# Mutations at the interface between an antibody Fv and NAD kinase

The target was NAD kinase (nadK) from Syntrophomonas wolfei subsp. wolfei.

Target sequence: MKIILVNNRFKENTEKKAQEIAGQLSALNVEVIIDNGLDEPYAGTVDFIMVLGGDGTMLRAARRYGQRAIPVLGVNMGTVGFLSNIEINELAEYLPLILREEYSLEARMMLEVAVFQQQSLLTRVFCLNELLLRSNSPRMLSFALEISGQKLEPYRGDGLIVSTTTGSTAYSLSAGGPIADPQLDAFIVTPVASHIINKRPLVVSPEREISLHLLEEREAIIGIDGQIKMDFGAENRVLIKRAPHPLLMVNLKAKPFFTSIDRSLQRQ

Starting Fv, numbered sequentially along each chain: VH: QVQLQQWGAGLLKPSETLSLTCAVYGGSFSGYYWSWIRQPPGKGLEWIGEIYHSGSTNYNPSLKSRVTISVETSKNQFSLKLSSVTAADTAVYYCARENFGDWSAYGMDVWGRGTLVTVSS VL: DIEMTQSPDSLAVSLGERATINCRSSQSVLYSSNNKNYLAWYQQNPGQPPKLLIYWASTRESGVPDRFSGSGSGTDFTLTISSLQAEDVAVYYCQQYYSTPRTFGQGTKVEIK

All structures were computed, and the effects on binding are predictions that have not been tested by experiment.

## The heavy and light CDR loops

The first round combined heavy Y52A in CDR-H2 with light Y38M in CDR-L1 and light T100S and R102L in CDR-L3. Predicted binding remained as poor as before. Neither the starting Fv nor this variant, which gave up two aromatic rings and a positive charge, could be placed reliably on the target. The starting sequence remained the working design.

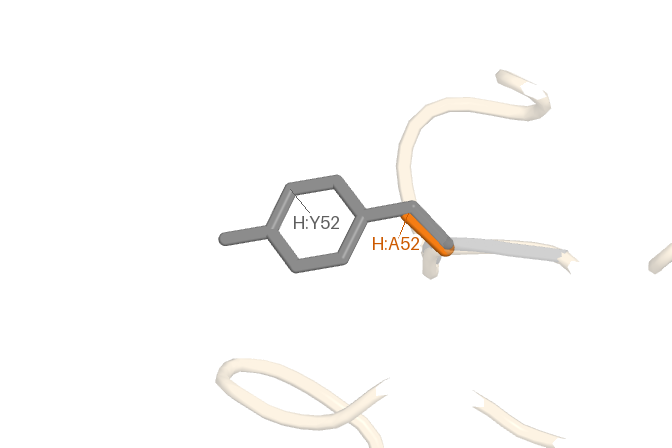
Heavy Y52A, with the old binder laid onto the new pose and no target residue near enough to draw; close-ups show old side chains in gray, new ones in orange and target residues in blue. The close-ups each come from a single predicted structure, whose polar contacts are dashed; the text follows the consensus of the predictions, so the two can differ.

Round 2 introduced heavy F100L and S104Q in CDR-H3 with light Y38V, and left predicted binding equally poor. Exchanging aromatic side chains for aliphatic ones and lengthening a polar one produced no credible binding mode, and the mutations were dropped.

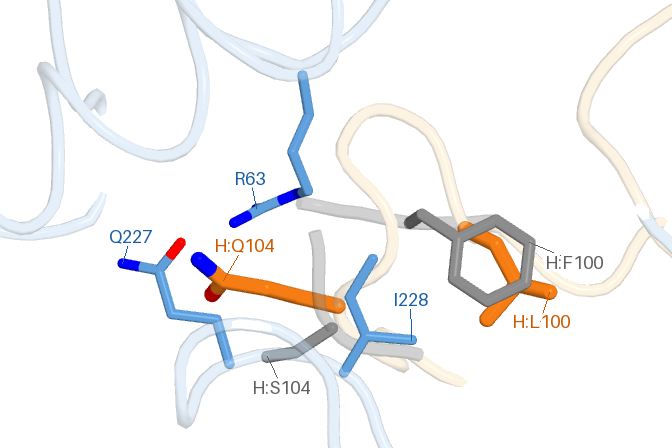
Heavy S104Q and F100L with target R63, Q227 and I228, the old binder superposed on the new pose.

## CDR-H3 and the neighbouring heavy loops

In round 3, heavy N99G, G101L, D102K and A105P, all in CDR-H3, were predicted to improve binding. The Fv now took a defined position. Heavy K102 lay against target E40, an acidic loop residue, and heavy P105 grazed target L121 and L122 on a strand, while heavy G99 and L101 made no persistent contact. Removing a negative charge near target E40 may have helped, as may proline's restriction of the loop backbone, but the contributions could not be separated. All four mutations entered the working design.

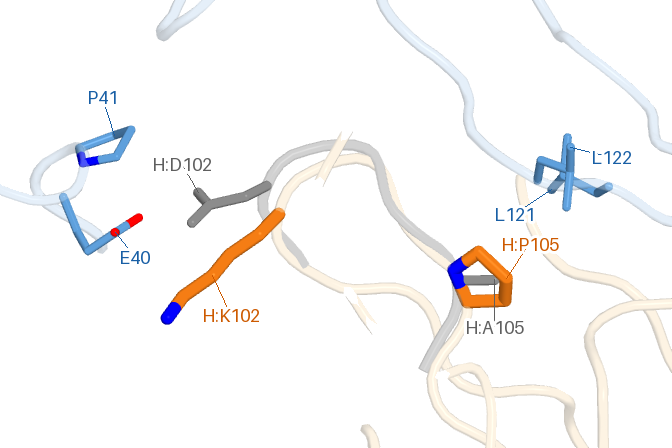
Heavy D102K and A105P with target E40, P41, L121 and L122.

With heavy K102E and P105V in round 4, the modelled interaction became weaker. The defined pose was lost, along with the contacts to target E40, L121 and L122. Repulsion between glutamates and a less constrained loop were both plausible causes. Heavy K102 and P105 were retained.

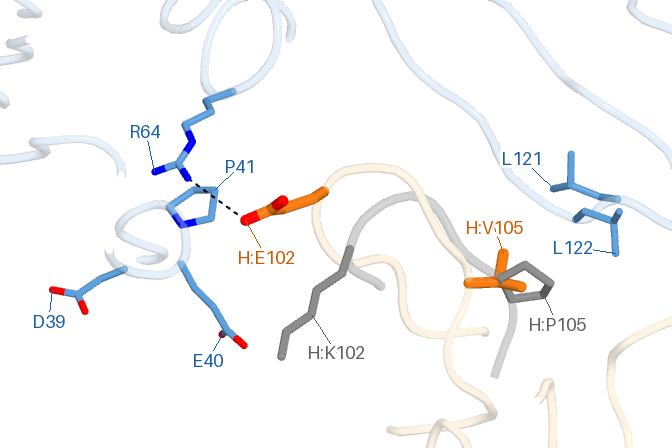
Heavy K102E and P105V with target D39, E40, P41, R64, L121 and L122.

Round 5 tested heavy Y52R alone, and the variant was predicted to bind worse. This CDR-H2 tyrosine had formed a hydrogen bond with target R124, whereas the mutant had no reliable placement. An arginine here would have faced another positive charge, which may explain the loss. The tyrosine stayed.

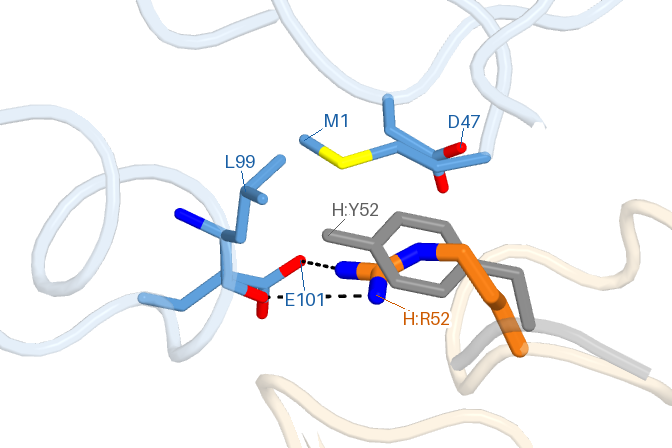
Heavy Y52R with target M1, D47, L99 and E101, the old binder overlaid on the new pose.

Heavy K102Y, the only mutation in round 6, made the modelled interaction much stronger. Where lysine had met only target E40, tyrosine rested against both E40 and P41, and the adjacent heavy W103 gained packing with target P41 and R64. A positive charge was evidently unnecessary here, and the broad ring probably suited the proline surface better than a flexible lysine did. Heavy Y102 was carried forward.

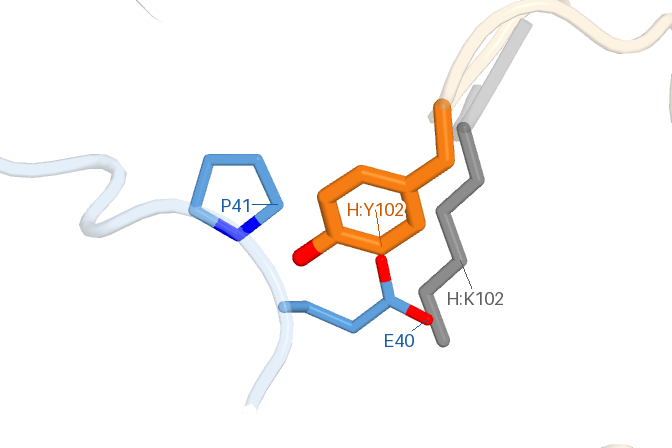
Heavy K102Y with target E40 and P41.

Round 7 paired heavy S54R in CDR-H2 with heavy Y102E and was predicted to impair binding severely. The serine had made no lasting contact, but the tyrosine had covered target E40 and P41, and the variant no longer docked convincingly. Replacing that ring with an acid was a likely cause, although the new arginine could also have contributed. Neither mutation was kept.

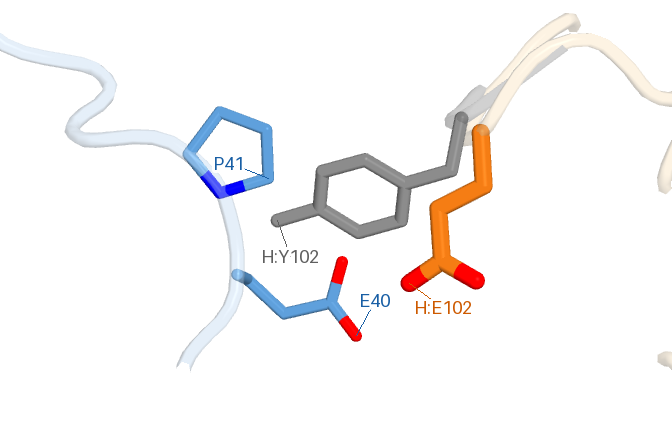
Heavy Y102E with target E40 and P41.

The round 8 variant, carrying heavy S54Y and Y102E, was predicted to bind worse than the working design and was set aside. Neither new side chain engaged the target steadily, and heavy W103 lost its packing with target P41 and R64, although light Y98 gained a hydrogen bond to target Q117. This variant differed from the previous one only at heavy position 54, so its milder decline suggested that tyrosine was better tolerated there than arginine.

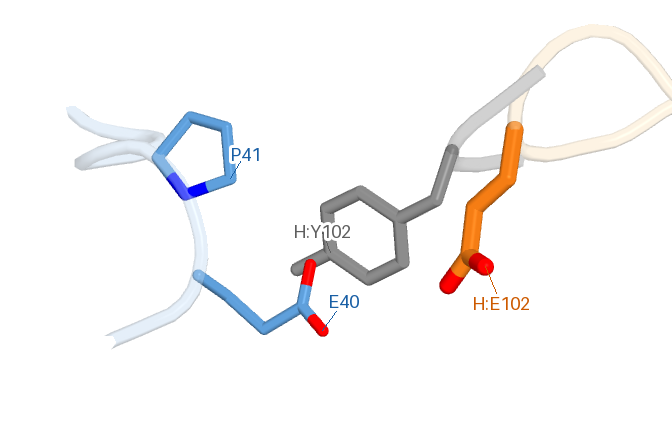
Target E40 and P41 shown with the heavy Y102E mutation.

Heavy G31S in CDR-H1 accompanied heavy Y102E in round 9, and the modelled interaction weakened. The backbone hydrogen bond from heavy G31 to target R124 gave way to a glancing contact, and heavy E102 sat close to the like charge of target E40. Heavy W103 again lost target P41 and R64, while light Y98 again bonded to target Q117. Both repulsion and the missing backbone bond could have mattered. The working design was unchanged.

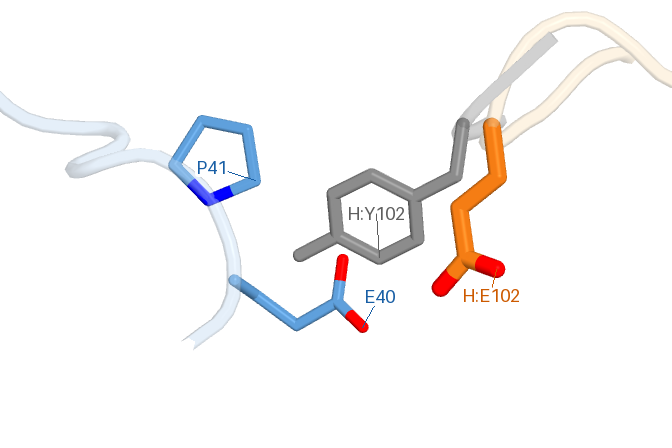
The heavy Y102E site, drawn with target E40 and P41.

## CDR-H2, CDR-H3 and the light loops

Round 10 brought together heavy E50Y in CDR-H2, heavy Y102E and light R102W in CDR-L3, a combination predicted to bind better. The Fv shifted on the target. Heavy position 102 left target E40 and P41, and its glutamate packed against the helical target residues R63 and R64, forming salt bridges with them. Heavy Y50 lightly touched target Q119 and L121, where the glutamate had made no stable contact. Light W102 brushed target L121, giving up the arginine's hydrogen bond to target S120.

Elsewhere, heavy Y52 exchanged its hydrogen bond to target R124 for bonding and packing with target E112, heavy S30 met target P244, and heavy W103 left target P41 and R64. One or both new aromatic residues may have favored a pose in which heavy E102 found complementary charges, though no mutation could be credited alone. All three joined the working design.

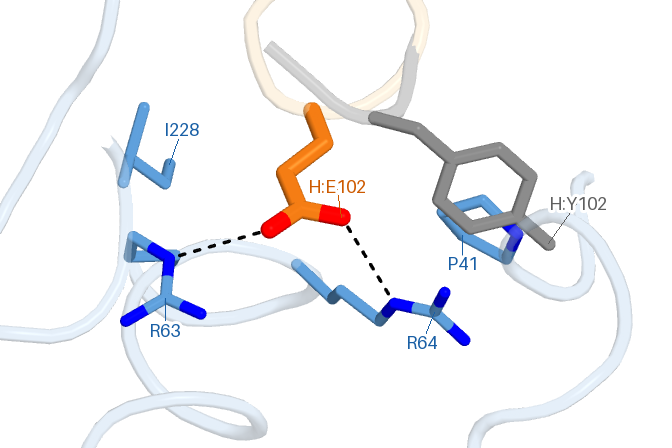
Heavy Y102E with target P41, R63, R64 and I228, the old binder laid onto the new pose.

In round 11, light Y31L alone greatly weakened the modelled interaction. This CDR-L1 tyrosine had lain against target L122 and T123, and with leucine no dependable pose remained. Hydrophobicity alone appeared insufficient, perhaps because the strand required the ring's reach and flat face. The mutation was rejected.

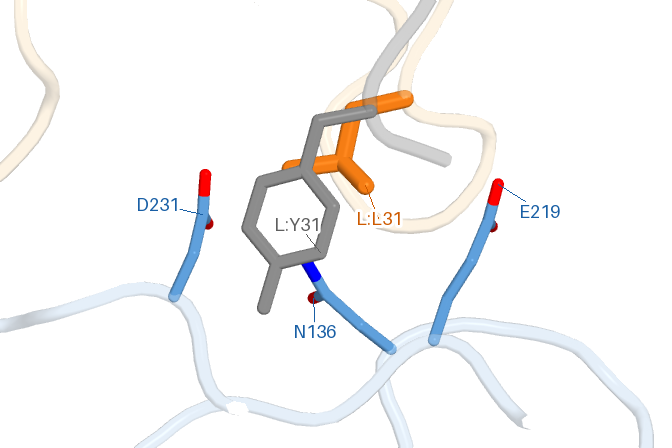
Light Y31L with target N136, E219 and D231, the old binder superposed on the new pose.

## The loops along the target strand from S120 to F126

Round 12 combined heavy W103F with the reversions heavy Y50E and light W102R, and was predicted to impair binding. Heavy W103 had packed against target T123, V125, I228 and M230. The smaller phenylalanine kept the backbone hydrogen bond to T123 and the contact with V125, and added packing and a backbone bond with target R124, but no longer reached I228 or M230.

The pose also moved. Heavy E50 was disengaged, light R102 and the backbone of light Y97 bonded to target S120, heavy Y52 returned from target E112 to R124, and heavy S30 lost target P244. Heavy E102 again lay near target E40, so the decline could have reflected the shift as well as the smaller ring. None of the mutations was adopted.

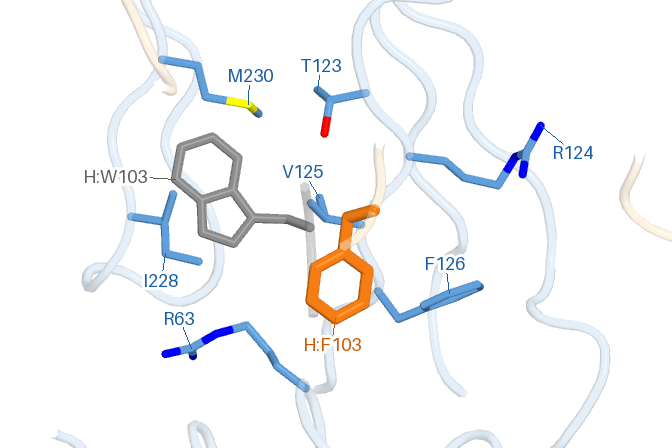
Heavy W103F with target R63, T123, R124, V125, F126, I228 and M230.

When heavy S56I in CDR-H2 joined heavy Y50E and light W102R in round 13, predicted binding was far worse. Neither serine nor isoleucine at heavy position 56 held a target contact, nor did heavy E50, while light R102 regained target S120. In the shifted pose, heavy W103 gained contacts with target R124 and F126, but heavy S30, G31 and Y33 lost theirs with target P244, R124 and L121, respectively. The release of CDR-H1 may have outweighed the gains; the contacts did not reveal the isoleucine's part. The variant was discarded.

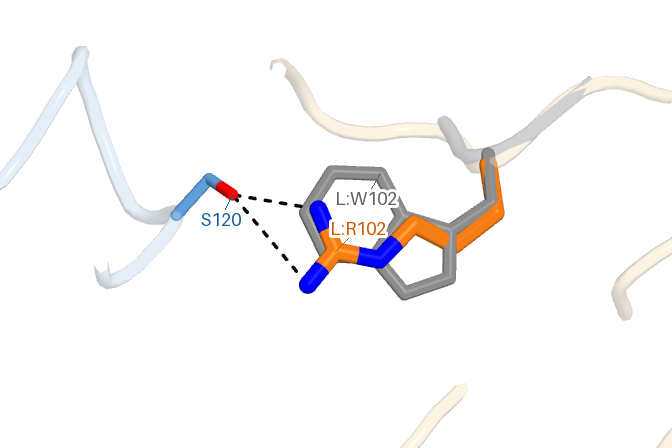
Light W102R with target S120, the old binder overlaid on the new pose.

Round 14 applied heavy G31Y with heavy Y50E and light W102R, and the modelled interaction became much weaker. Heavy Y31 only skimmed target R124, without glycine's backbone hydrogen bond. As in round 12, the pose shifted: heavy E50 was disengaged, light R102 bonded to target S120, heavy Y52 and W103 bonded to target R124, and heavy E102 approached target E40. Contacts with target E112 and P244 were lost. A bulky residue in place of glycine may have compounded an unfavorable pose, and the working design stood.

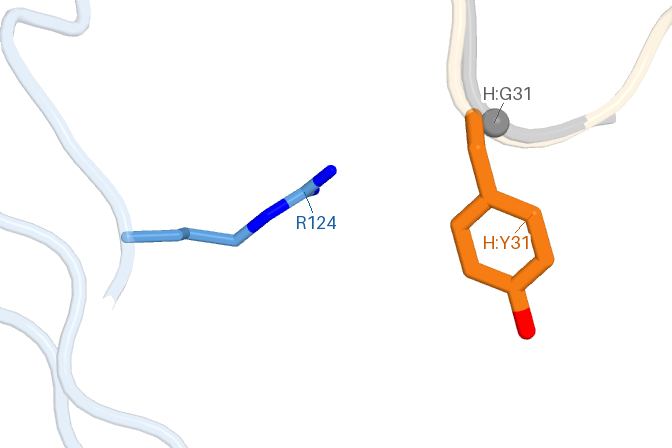
Heavy G31Y with target R124, the old binder laid onto the new pose.

## The interface as a whole

The best design came from round 10 and was predicted to bind far better than the start, with a confidently modelled interface. Relative to the starting Fv, it carried heavy E50Y, N99G, G101L, D102E and A105P, and light R102W.

Final sequence: VH: QVQLQQWGAGLLKPSETLSLTCAVYGGSFSGYYWSWIRQPPGKGLEWIGYIYHSGSTNYNPSLKSRVTISVETSKNQFSLKLSSVTAADTAVYYCAREGFLEWSPYGMDVWGRGTLVTVSS VL: DIEMTQSPDSLAVSLGERATINCRSSQSVLYSSNNKNYLAWYQQNPGQPPKLLIYWASTRESGVPDRFSGSGSGTDFTLTISSLQAEDVAVYYCQQYYSTPWTFGQGTKVEIK

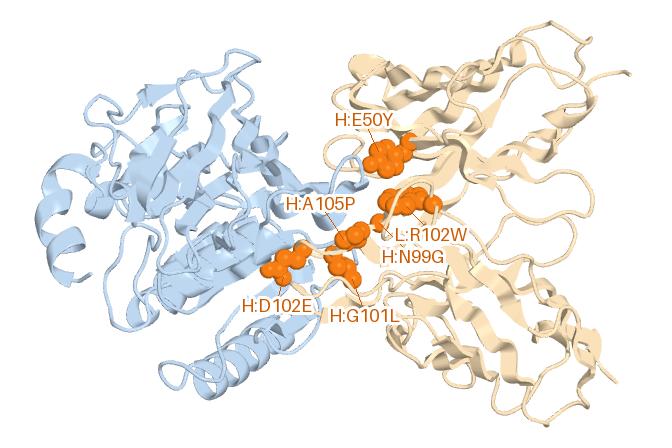
The final complex, with the target in pale blue, the binder in pale orange and side chains that differ from the start as orange spheres.

The predictions favored aromatic cover along the target strand: heavy Y33 and F100 on L121, light Y31, Y38 and Y98 on L122, and heavy W103 spanning T123, V125, I228 and M230. Among these, only light Y31 was mutated alone. Hydrogen bonds surrounded this core, from heavy G31, Y52, S54 and N58 to target R124, E112, K241 and Q119, respectively, and from light S33 and T100 to target D231 and S120. Heavy L101 covered target P41, while light K36 and W56 offered target E40 a salt bridge and packing.

The preferred side chain at heavy position 102 depended on the pose: tyrosine against target E40 and P41, or glutamate against target R63 and R64 when heavy Y50 and light W102 were present. The predictions therefore favored keeping that glutamate and both aromatic residues together, with glycine at heavy position 31. They disfavored an acid beside target E40, arginine at heavy positions 52 and 54 in the backgrounds tested, and leucine in place of light Y31.